A nanobody against a DUF2007 domain-containing protein

A glycine, the first of an adjacent pair near the end of the target chain, was the most distinctive residue of the site: it had no side chain to offer a partner, only backbone. It lay in a loop beside helices bearing both hydrophobic and charged residues. The target was a DUF2007 domain-containing protein from Alphaproteobacteria, possibly a single domain of it, and the binder was a 126-residue nanobody (VHH). All structures and binding effects described here were computed, not measured.

Target sequence: MKVIKKMHNQQEAKIIVGFLNANDVDAELLDGAMNSVLPVGTGVRIAVPDDQESKALSLLAEAENGGMASDA

Starting binder: QVQLVESGGGLVQAGGSLRLSCAVSGRTDSLNYMGWFRQAPGKEREFVATISWGKKIELYADSVKGRFTISRDTAKNMVFLQMNSLKIEDTALYYCAVSTKGSLGLLIRPDHYKYWGQGTQVTVSS

The two are predicted to dock like this:
Amino acid sequence: MKVIKKMHNQQEAKIIVGFLNANDVDAELLDGAMNSVLPVGTGVRIAVPDDQESKALSLLAEAENGGMASDA
Amino acid sequence: QVQLVESGGGLVQAGGSLRLSCAVSGRTDSLNYMGWFRQAPGKEREFVATISWGKKIELYADSVKGRFTISRDTAKNMVFLQMNSLKIEDTALYYCAVSTKGSLGLLIRPDHYKYWGQGTQVTVSS
């Protein structure tokens, strides 16, 4: 699993995870619950399988322009 | 420069269905995402669903996933929200909104949308 994005807002991160899952990327939301001292509001991490990283990044880039891949 | 007109709201019994429409006019060459938000009395405006104007990308709030379907007709500059299995808690003023920016995680934020309609009331009774 590779972390492809870190965010502060859990609800916004869940939207991104749901989008990737709908496009056949097995994205997962990793929170700060691992042996951290106690990061309240630390944010969340979005991780994908190593072999899906390129697909995930391409999908995210495409979505950033309203689905117009190379258009700004 | 962009005008939005919502329609299709009304009174419906719980478990029923409504279809909202949003007609977009003006300068439509800068549209990125077009979405639906709702606001119940005394609450903040809440994200419902959004759809991209390029390659079709649909996003839904967890509370409506599986019950609501967003769709579009880019030739007619229209966006639709099919609402099925309506619940009393879906009662709200529903707004159509347009973003000229495509930052995926920010599409749930009302301040990310530049143009707004006046809203159409949906009331769900038991």
């Amino acid at each position: 699993m590779k972390v492809i994005k870190k965010m502060h807002n859990q609800q916004e991160a869940k939207i991104i995870v749901g989008f990737l899952n709908a496009n056949d990327v097995d994205a997962e939301l990793l929170d700060g619950a691992m042996n951290s001292v106690l990061p309240v509001g630390t944010g969340v991490r979005i991780a994908v399988p190593d072999d899906q990283e390129s697909k995930a990044l391409s999908l995210l880039a495409e979505a950033e322009n309203g689905g117009m891949a190379s258009d700004a | 420069q962009v005008q939005l007109v919502e329609s299709g709201g009304g009174l419906v019994q719980a478990g029923g269905s409504l279809r909202l429409s949003c007609a977009v006019s003006g300068r439509t060459d800068s549209l990125n995402y077009m979405g639906w938000f709702r606001q119940a009395p005394g609450k903040e405006r809440e994200f419902v669903a959004t759809i991209s104007w390029g390659k079709k990308i649909e996003l839904y709030a967890d509370s409506v996933k599986g019950r609501f379907t967003i769709s579009r007709d880019t030739a007619k500059n229209m966006v639709f929200l099919q609402m099925n299995s309506l619940k009393i808690e879906d009662t709200a003023l529903y707004y159509c909104a347009v973003s000229t920016k495509g930052s995926l995680g920010l599409l749930i934020r009302p301040d990310h949308y530049k143009y707004w309609g006046q809203g159409t009331q949906v009331t769900v009774s038991s």

Residues were numbered sequentially along each chain, not by an antibody scheme, and CDR1, CDR2 and CDR3 denote the nanobody's variable loops. Every mutation was in the binder. Each candidate was built on the incumbent, the best design so far, and compared with it. The first incumbent was the starting design, which could not be placed reliably on the target.

Candidate 1. Introducing S52A+G102P gave no shift in predicted binding. Unlike the start, this variant settled into a readable complex. A52, in CDR2, rested against target G66, and P102, in CDR3, lay against target E64 and N65. A methyl group can sit close to a glycine, and proline stiffens a loop, but these contacts brought no net benefit and the pair was not kept.

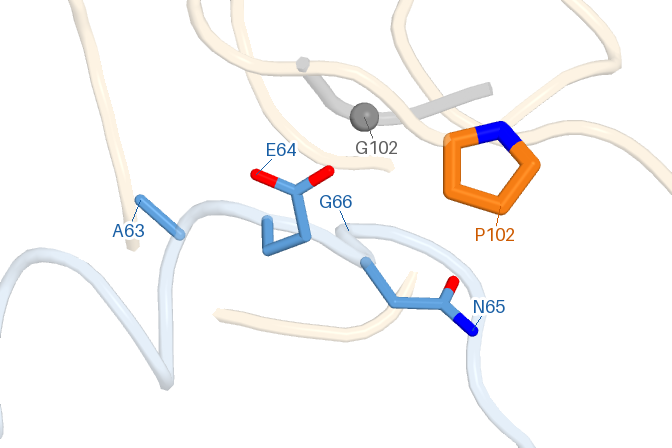
G102P near target A63, E64, N65 and G66, with the old side chain in gray, the new one in orange and target residues in blue. Here and below, any dashes link polar atoms that lie close in one sampled model; the text counts only contacts that most of the models share.

Candidate 2. With S52A+E58A, the binder was predicted to hold the target about as firmly as before. A52 again met target G66. A58, which removed a negative charge from CDR2, found no lasting partner. The incumbent stayed.

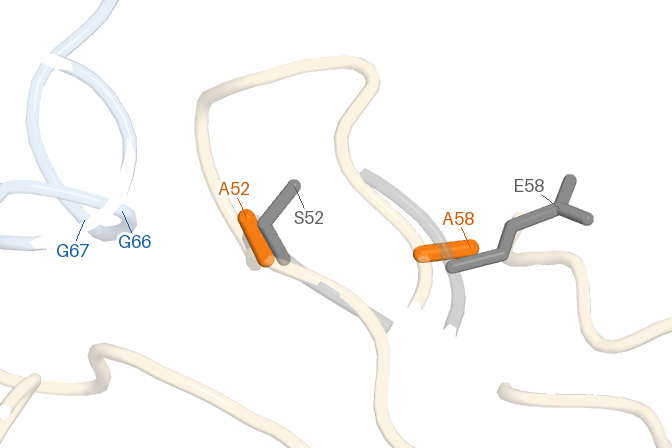
S52A+E58A, shown with target G66 and G67.

Candidate 3. If L31I+S103G was introduced, computed binding stayed about the same. I31, in CDR1, only grazed target M68, while the backbone of G103, in CDR3, formed a hydrogen bond to target E64. Glycine allows backbone angles that are difficult for serine, which may have helped the loop make this approach. Neither mutation was retained.

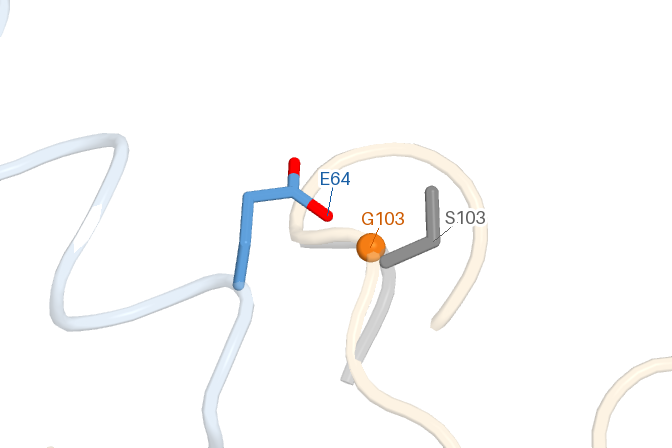
S103G beside target E64.

Candidate 4. In the modelled complex, the S103G variant bound about as favorably as the incumbent. G103 and target E64 were joined by a hydrogen bond between their backbones. The glycine was therefore enough to bring this contact into view, but not enough to improve on the start, which remained in place.

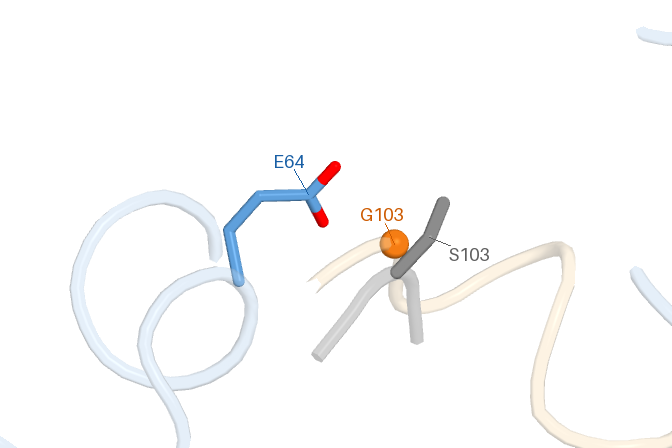
The S103G site and target E64.

Candidate 5. When K55R+S103L+R109M was introduced, predicted binding declined. The mutations enlarged a basic side chain in CDR2, added hydrophobic bulk to CDR3 and removed a positive charge from that same loop. Losing a positive charge could be costly opposite a site with several glutamates. However, neither this variant nor the incumbent had a dependable placement, so no contact explained the loss and no single mutation could be blamed. The set was dropped.

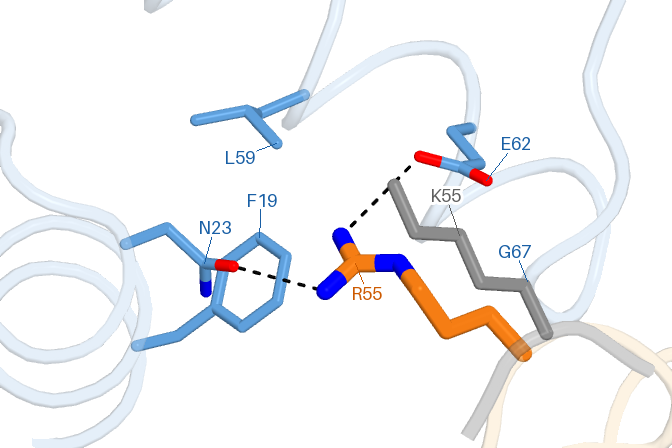
K55R, shown with target F19, N23, L59, E62 and G67.

Candidate 6. The binder with L31I+S103G+I108Y was a comparable predicted hit to the incumbent. Relative to candidate 3, it added an aromatic ring and a hydroxyl to CDR3. Its position on the target was too uncertain for contacts to be read, and it was set aside.

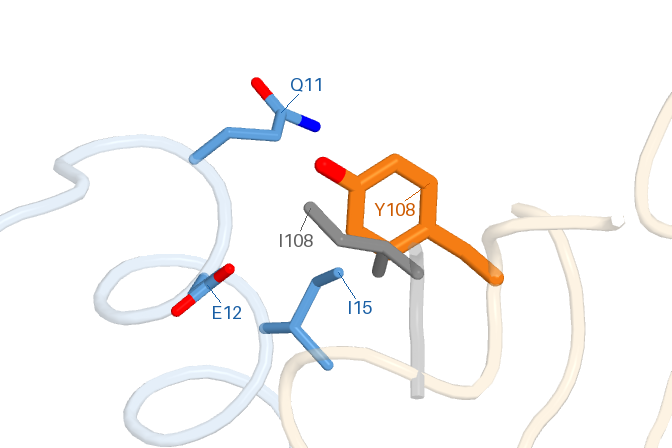
I108Y near target Q11, E12 and I15.

Candidate 7. Introducing L31I alone left computed binding essentially unchanged. Leucine and isoleucine are equal in size and differ in where they branch, so this was a mild alteration to CDR1. The complex stayed poorly defined, and the mutation was not adopted.

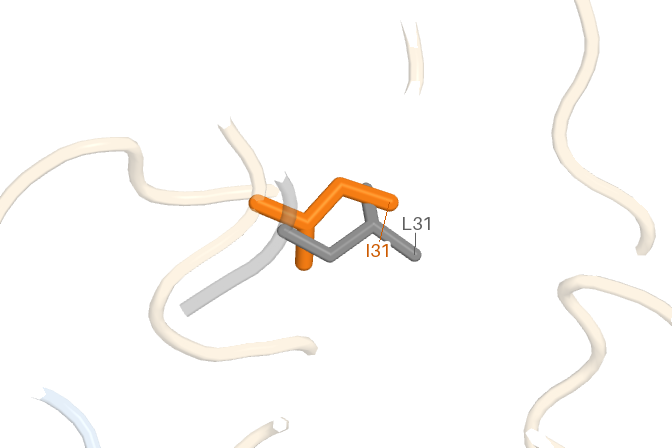
L31I, with no target residue close enough to be drawn.

Candidate 8. With Y33W+S103G, the modelled binder held the target about as firmly as the incumbent did. Tryptophan kept a large ring and a hydrogen-bond donor at this CDR1 position. No trustworthy contacts emerged, but since S103G alone had also been neutral, the larger ring appeared to be tolerated. The incumbent stood.

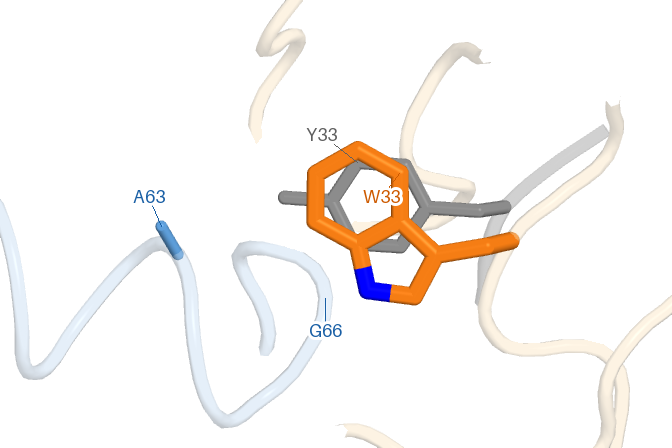
Y33W, shown with target A63 and G66.

Candidate 9. If Y33S was introduced, predicted binding weakened. Serine kept a hydroxyl but gave up the ring and most of the reach of tyrosine. There was no reliable geometry to show what had been lost. Taken with the tolerance of tryptophan, the result suggested that position 33 needed a large side chain, probably an aromatic one, either to reach the target or to support the binder's own loops. Y33 was kept.

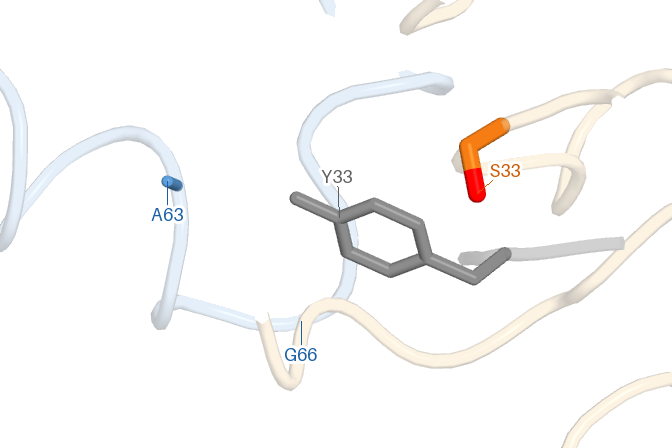
Y33S, shown with target A63 and G66.

Candidate 10. In the computed complex, the S103G+L106G+I108Y variant bound about as favorably as the incumbent. This time the CDR3 contacts could be read. G103 made its backbone hydrogen bond with the backbone of target E64, G106 brushed target E12, and Y108 lay against target N9 and E12. Removing the leucine might have offset a contribution from the tyrosine, but the comparison could not separate them. Nothing was carried forward.

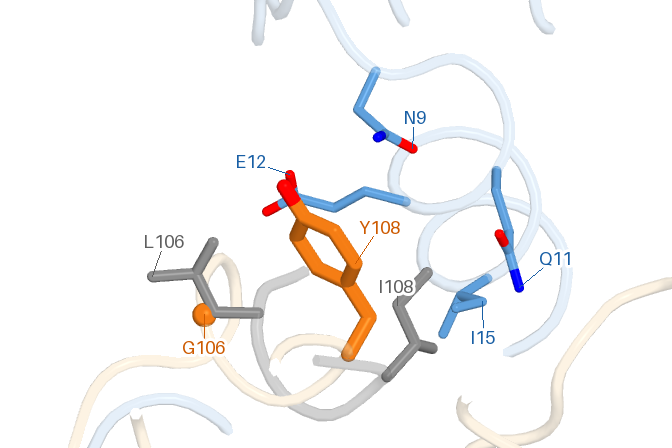
I108Y and L106G, shown with target N9, Q11, E12 and I15.

Candidate 11. When G102T+S103G+I108L was introduced, predicted binding held steady. In effect, the CDR3 glycine moved along by one place, with a branched polar residue before it, while position 108 stayed aliphatic. The binder found no well-defined seat on the target, and the incumbent was unchanged.

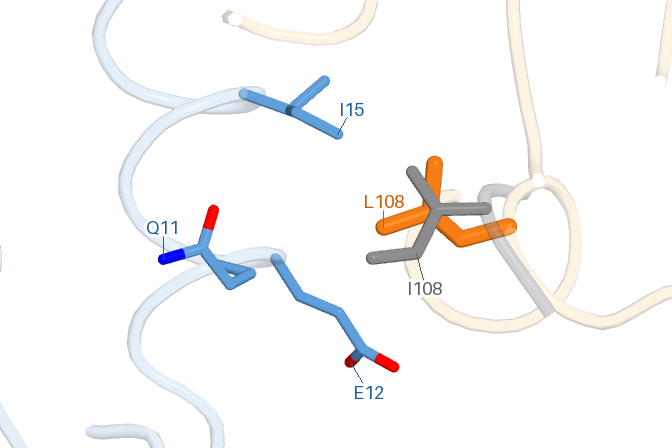
I108L near target Q11, E12 and I15.

Candidate 12. The binder with G54P+K55F+G105F was a weaker predicted hit than the incumbent. Proline removed a backbone NH and restricted CDR2, phenylalanine replaced the neighboring lysine's charge, and another phenylalanine took the place of a flexible CDR3 glycine. Any of these could have disturbed a loop, and the placement was too doubtful to say which had. All were discarded.

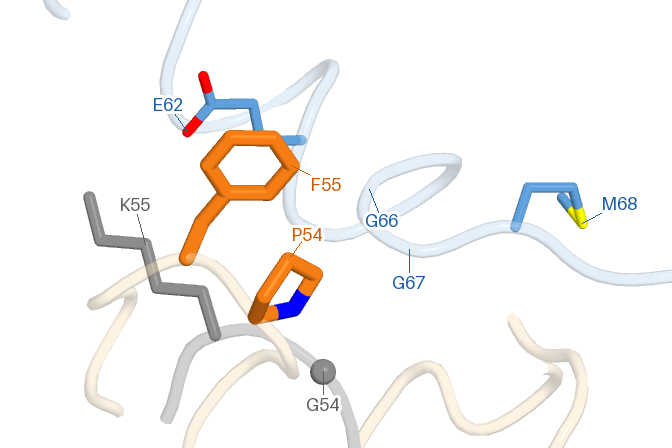
K55F and G54P, shown with target E62, G66, G67 and M68.

Candidate 13. Introducing E58A+S103G+D111E gave an improvement in predicted binding. Where the start had offered no dependable complex, G103 now bonded backbone to backbone with target E64, and A58 lightly touched target F19. E111, in CDR3, had no consistent contact with the target. Removing the charge at position 58 may have eased the approach to a hydrophobic patch on an acidic target. Yet E58A had been part of a neutral pair, S103G had been neutral alone, and D111E was never tested separately, so the gain belonged to the combination. This candidate became the incumbent.

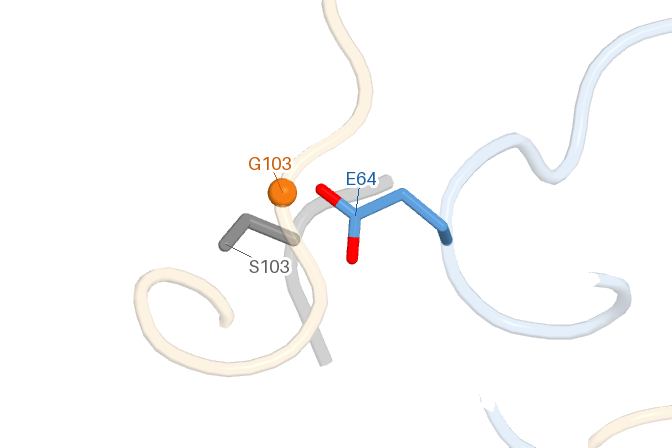
S103G with target E64.

Candidate 14. With S52A+I108Y, the binder was predicted to hold the target more firmly than the new incumbent did. A52 sat against target G66, just as the serine had. I108 had contacted target Q11, E12 and I15; Y108 gave up Q11, kept E12 and I15, and added a hydrogen bond to E12. Elsewhere, binder framework residue D62 came into contact with target K14. Tyrosine plausibly suited this helix because its ring could cover nonpolar surface while its hydroxyl met a carboxylate. The mutations were not separated, however, and both had appeared in neutral candidates built on the start, so their value may have depended on an already seated binder. Both were carried forward in the next incumbent.

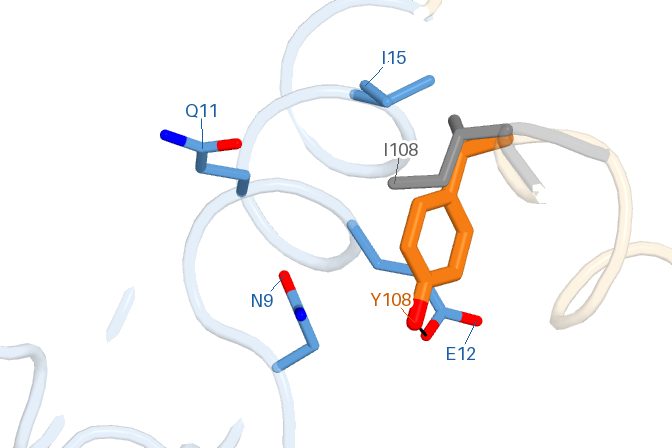
I108Y, shown with target N9, Q11, E12 and I15.

Candidate 15. If G102P was introduced into this incumbent, computed binding weakened. Proline only skimmed target E64, as glycine had, and the changes lay elsewhere. A hydrogen bond appeared from the G103 backbone to target E64, and Y108 gained a hydrogen bond to target N9 and contact with Q11. Meanwhile, binder W53 and T74 both lost target M68, and binder D62 lost target K14. The rigid ring may have shifted the whole binder, a cost that need not have shown in candidate 1, where the comparison was with a poorly seated design. G102 was kept.

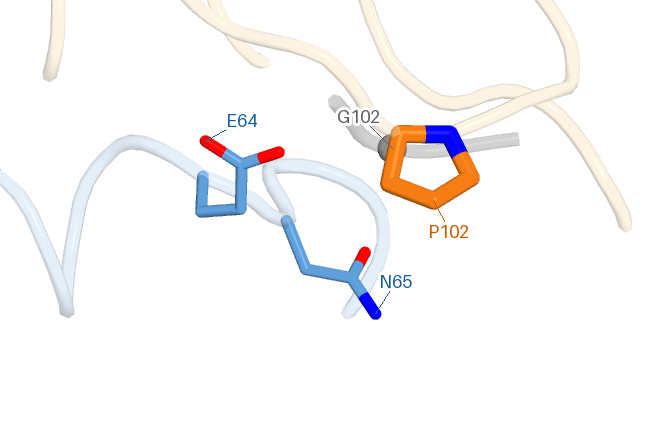
G102P beside target E64 and N65.

Candidate 16. In the modelled complex, the H112G variant bound far more favorably than the incumbent. Neither histidine nor glycine at this CDR3 position made lasting contact with the target. Binder N32 exchanged a hydrogen bond to target N65 for one to the backbone of target G67, while binder K55 stopped resting against target E62 and binder L104 left target A63. These changes did not explain so large a gain. An indirect effect seemed likely, with glycine perhaps letting CDR3 adopt a better-fitting shape. H112G was kept.

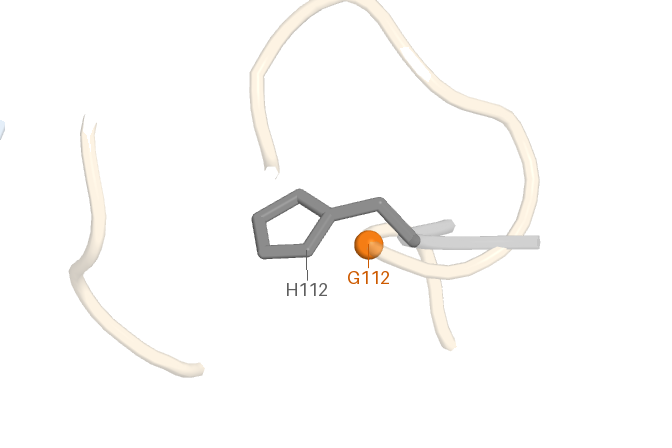
H112G, with no target residue near enough to be drawn.

Candidate 16 was the best design overall, carrying S52A+E58A+S103G+I108Y+D111E+H112G. Its predicted binding was far better than that of the start, although confidence in the modelled interface was only moderate.

Final binder: QVQLVESGGGLVQAGGSLRLSCAVSGRTDSLNYMGWFRQAPGKEREFVATIAWGKKIALYADSVKGRFTISRDTAKNMVFLQMNSLKIEDTALYYCAVSTKGGLGLLYRPEGYKYWGQGTQVTVSS

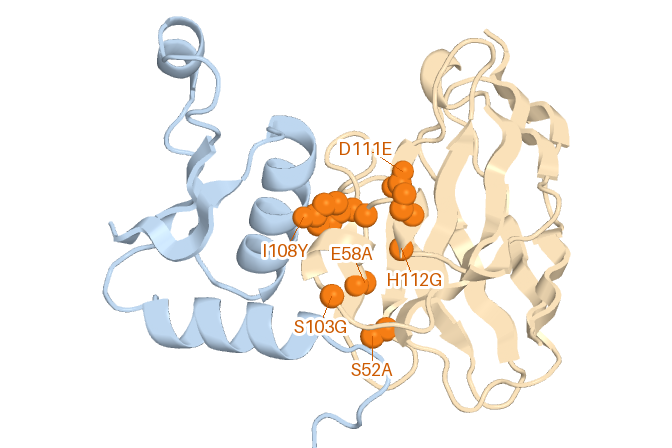
The whole final complex, with the target in pale blue, the binder in pale orange and side chains that differ from the start as orange spheres.

The predictions favored a binder that met the target's glycine-rich loop through its backbone. In the final model, binder W53 and G54 formed backbone-to-backbone hydrogen bonds with target G66, and the small A52 fitted against it. Polar side chains completed the arrangement: binder N32 bonded to the backbone of target G66 and G67, and binder K55 to that of target E62 and N65. Binder Y33 reached the backbone of target A63 while covering G66, consistent with a need for a large aromatic residue there. In CDR3, G103 and L104 used their own backbones to engage target E64.

On the helices, the predictions favored hydrophobic side chains with charged partners alongside. Binder F47 and L59 covered target I15, L59 and I57 covered target F19, and binder L104 contacted target I16 and L60. Binder Y108 spread across target M7, E12, I15 and I16, though its earlier hydrogen bond to E12 was not among the final contacts. Binder R109 formed a salt bridge with target E12, and binder D62 lay against target K14.

The predictions disfavored shrinking Y33 to serine and, in a seated binder, placing proline at 102. Replacing G54, K55, G105 or R109, or putting leucine at 103, was also associated with losses, but only in combinations, so those cautions were less certain. What they favored was backbone hydrogen bonding around target G66 and E64, hydrophobic cover for target I15, I16 and F19, a positive charge facing target E12, and glycine at binder position 112, the largest single predicted gain despite its lack of steady target contact.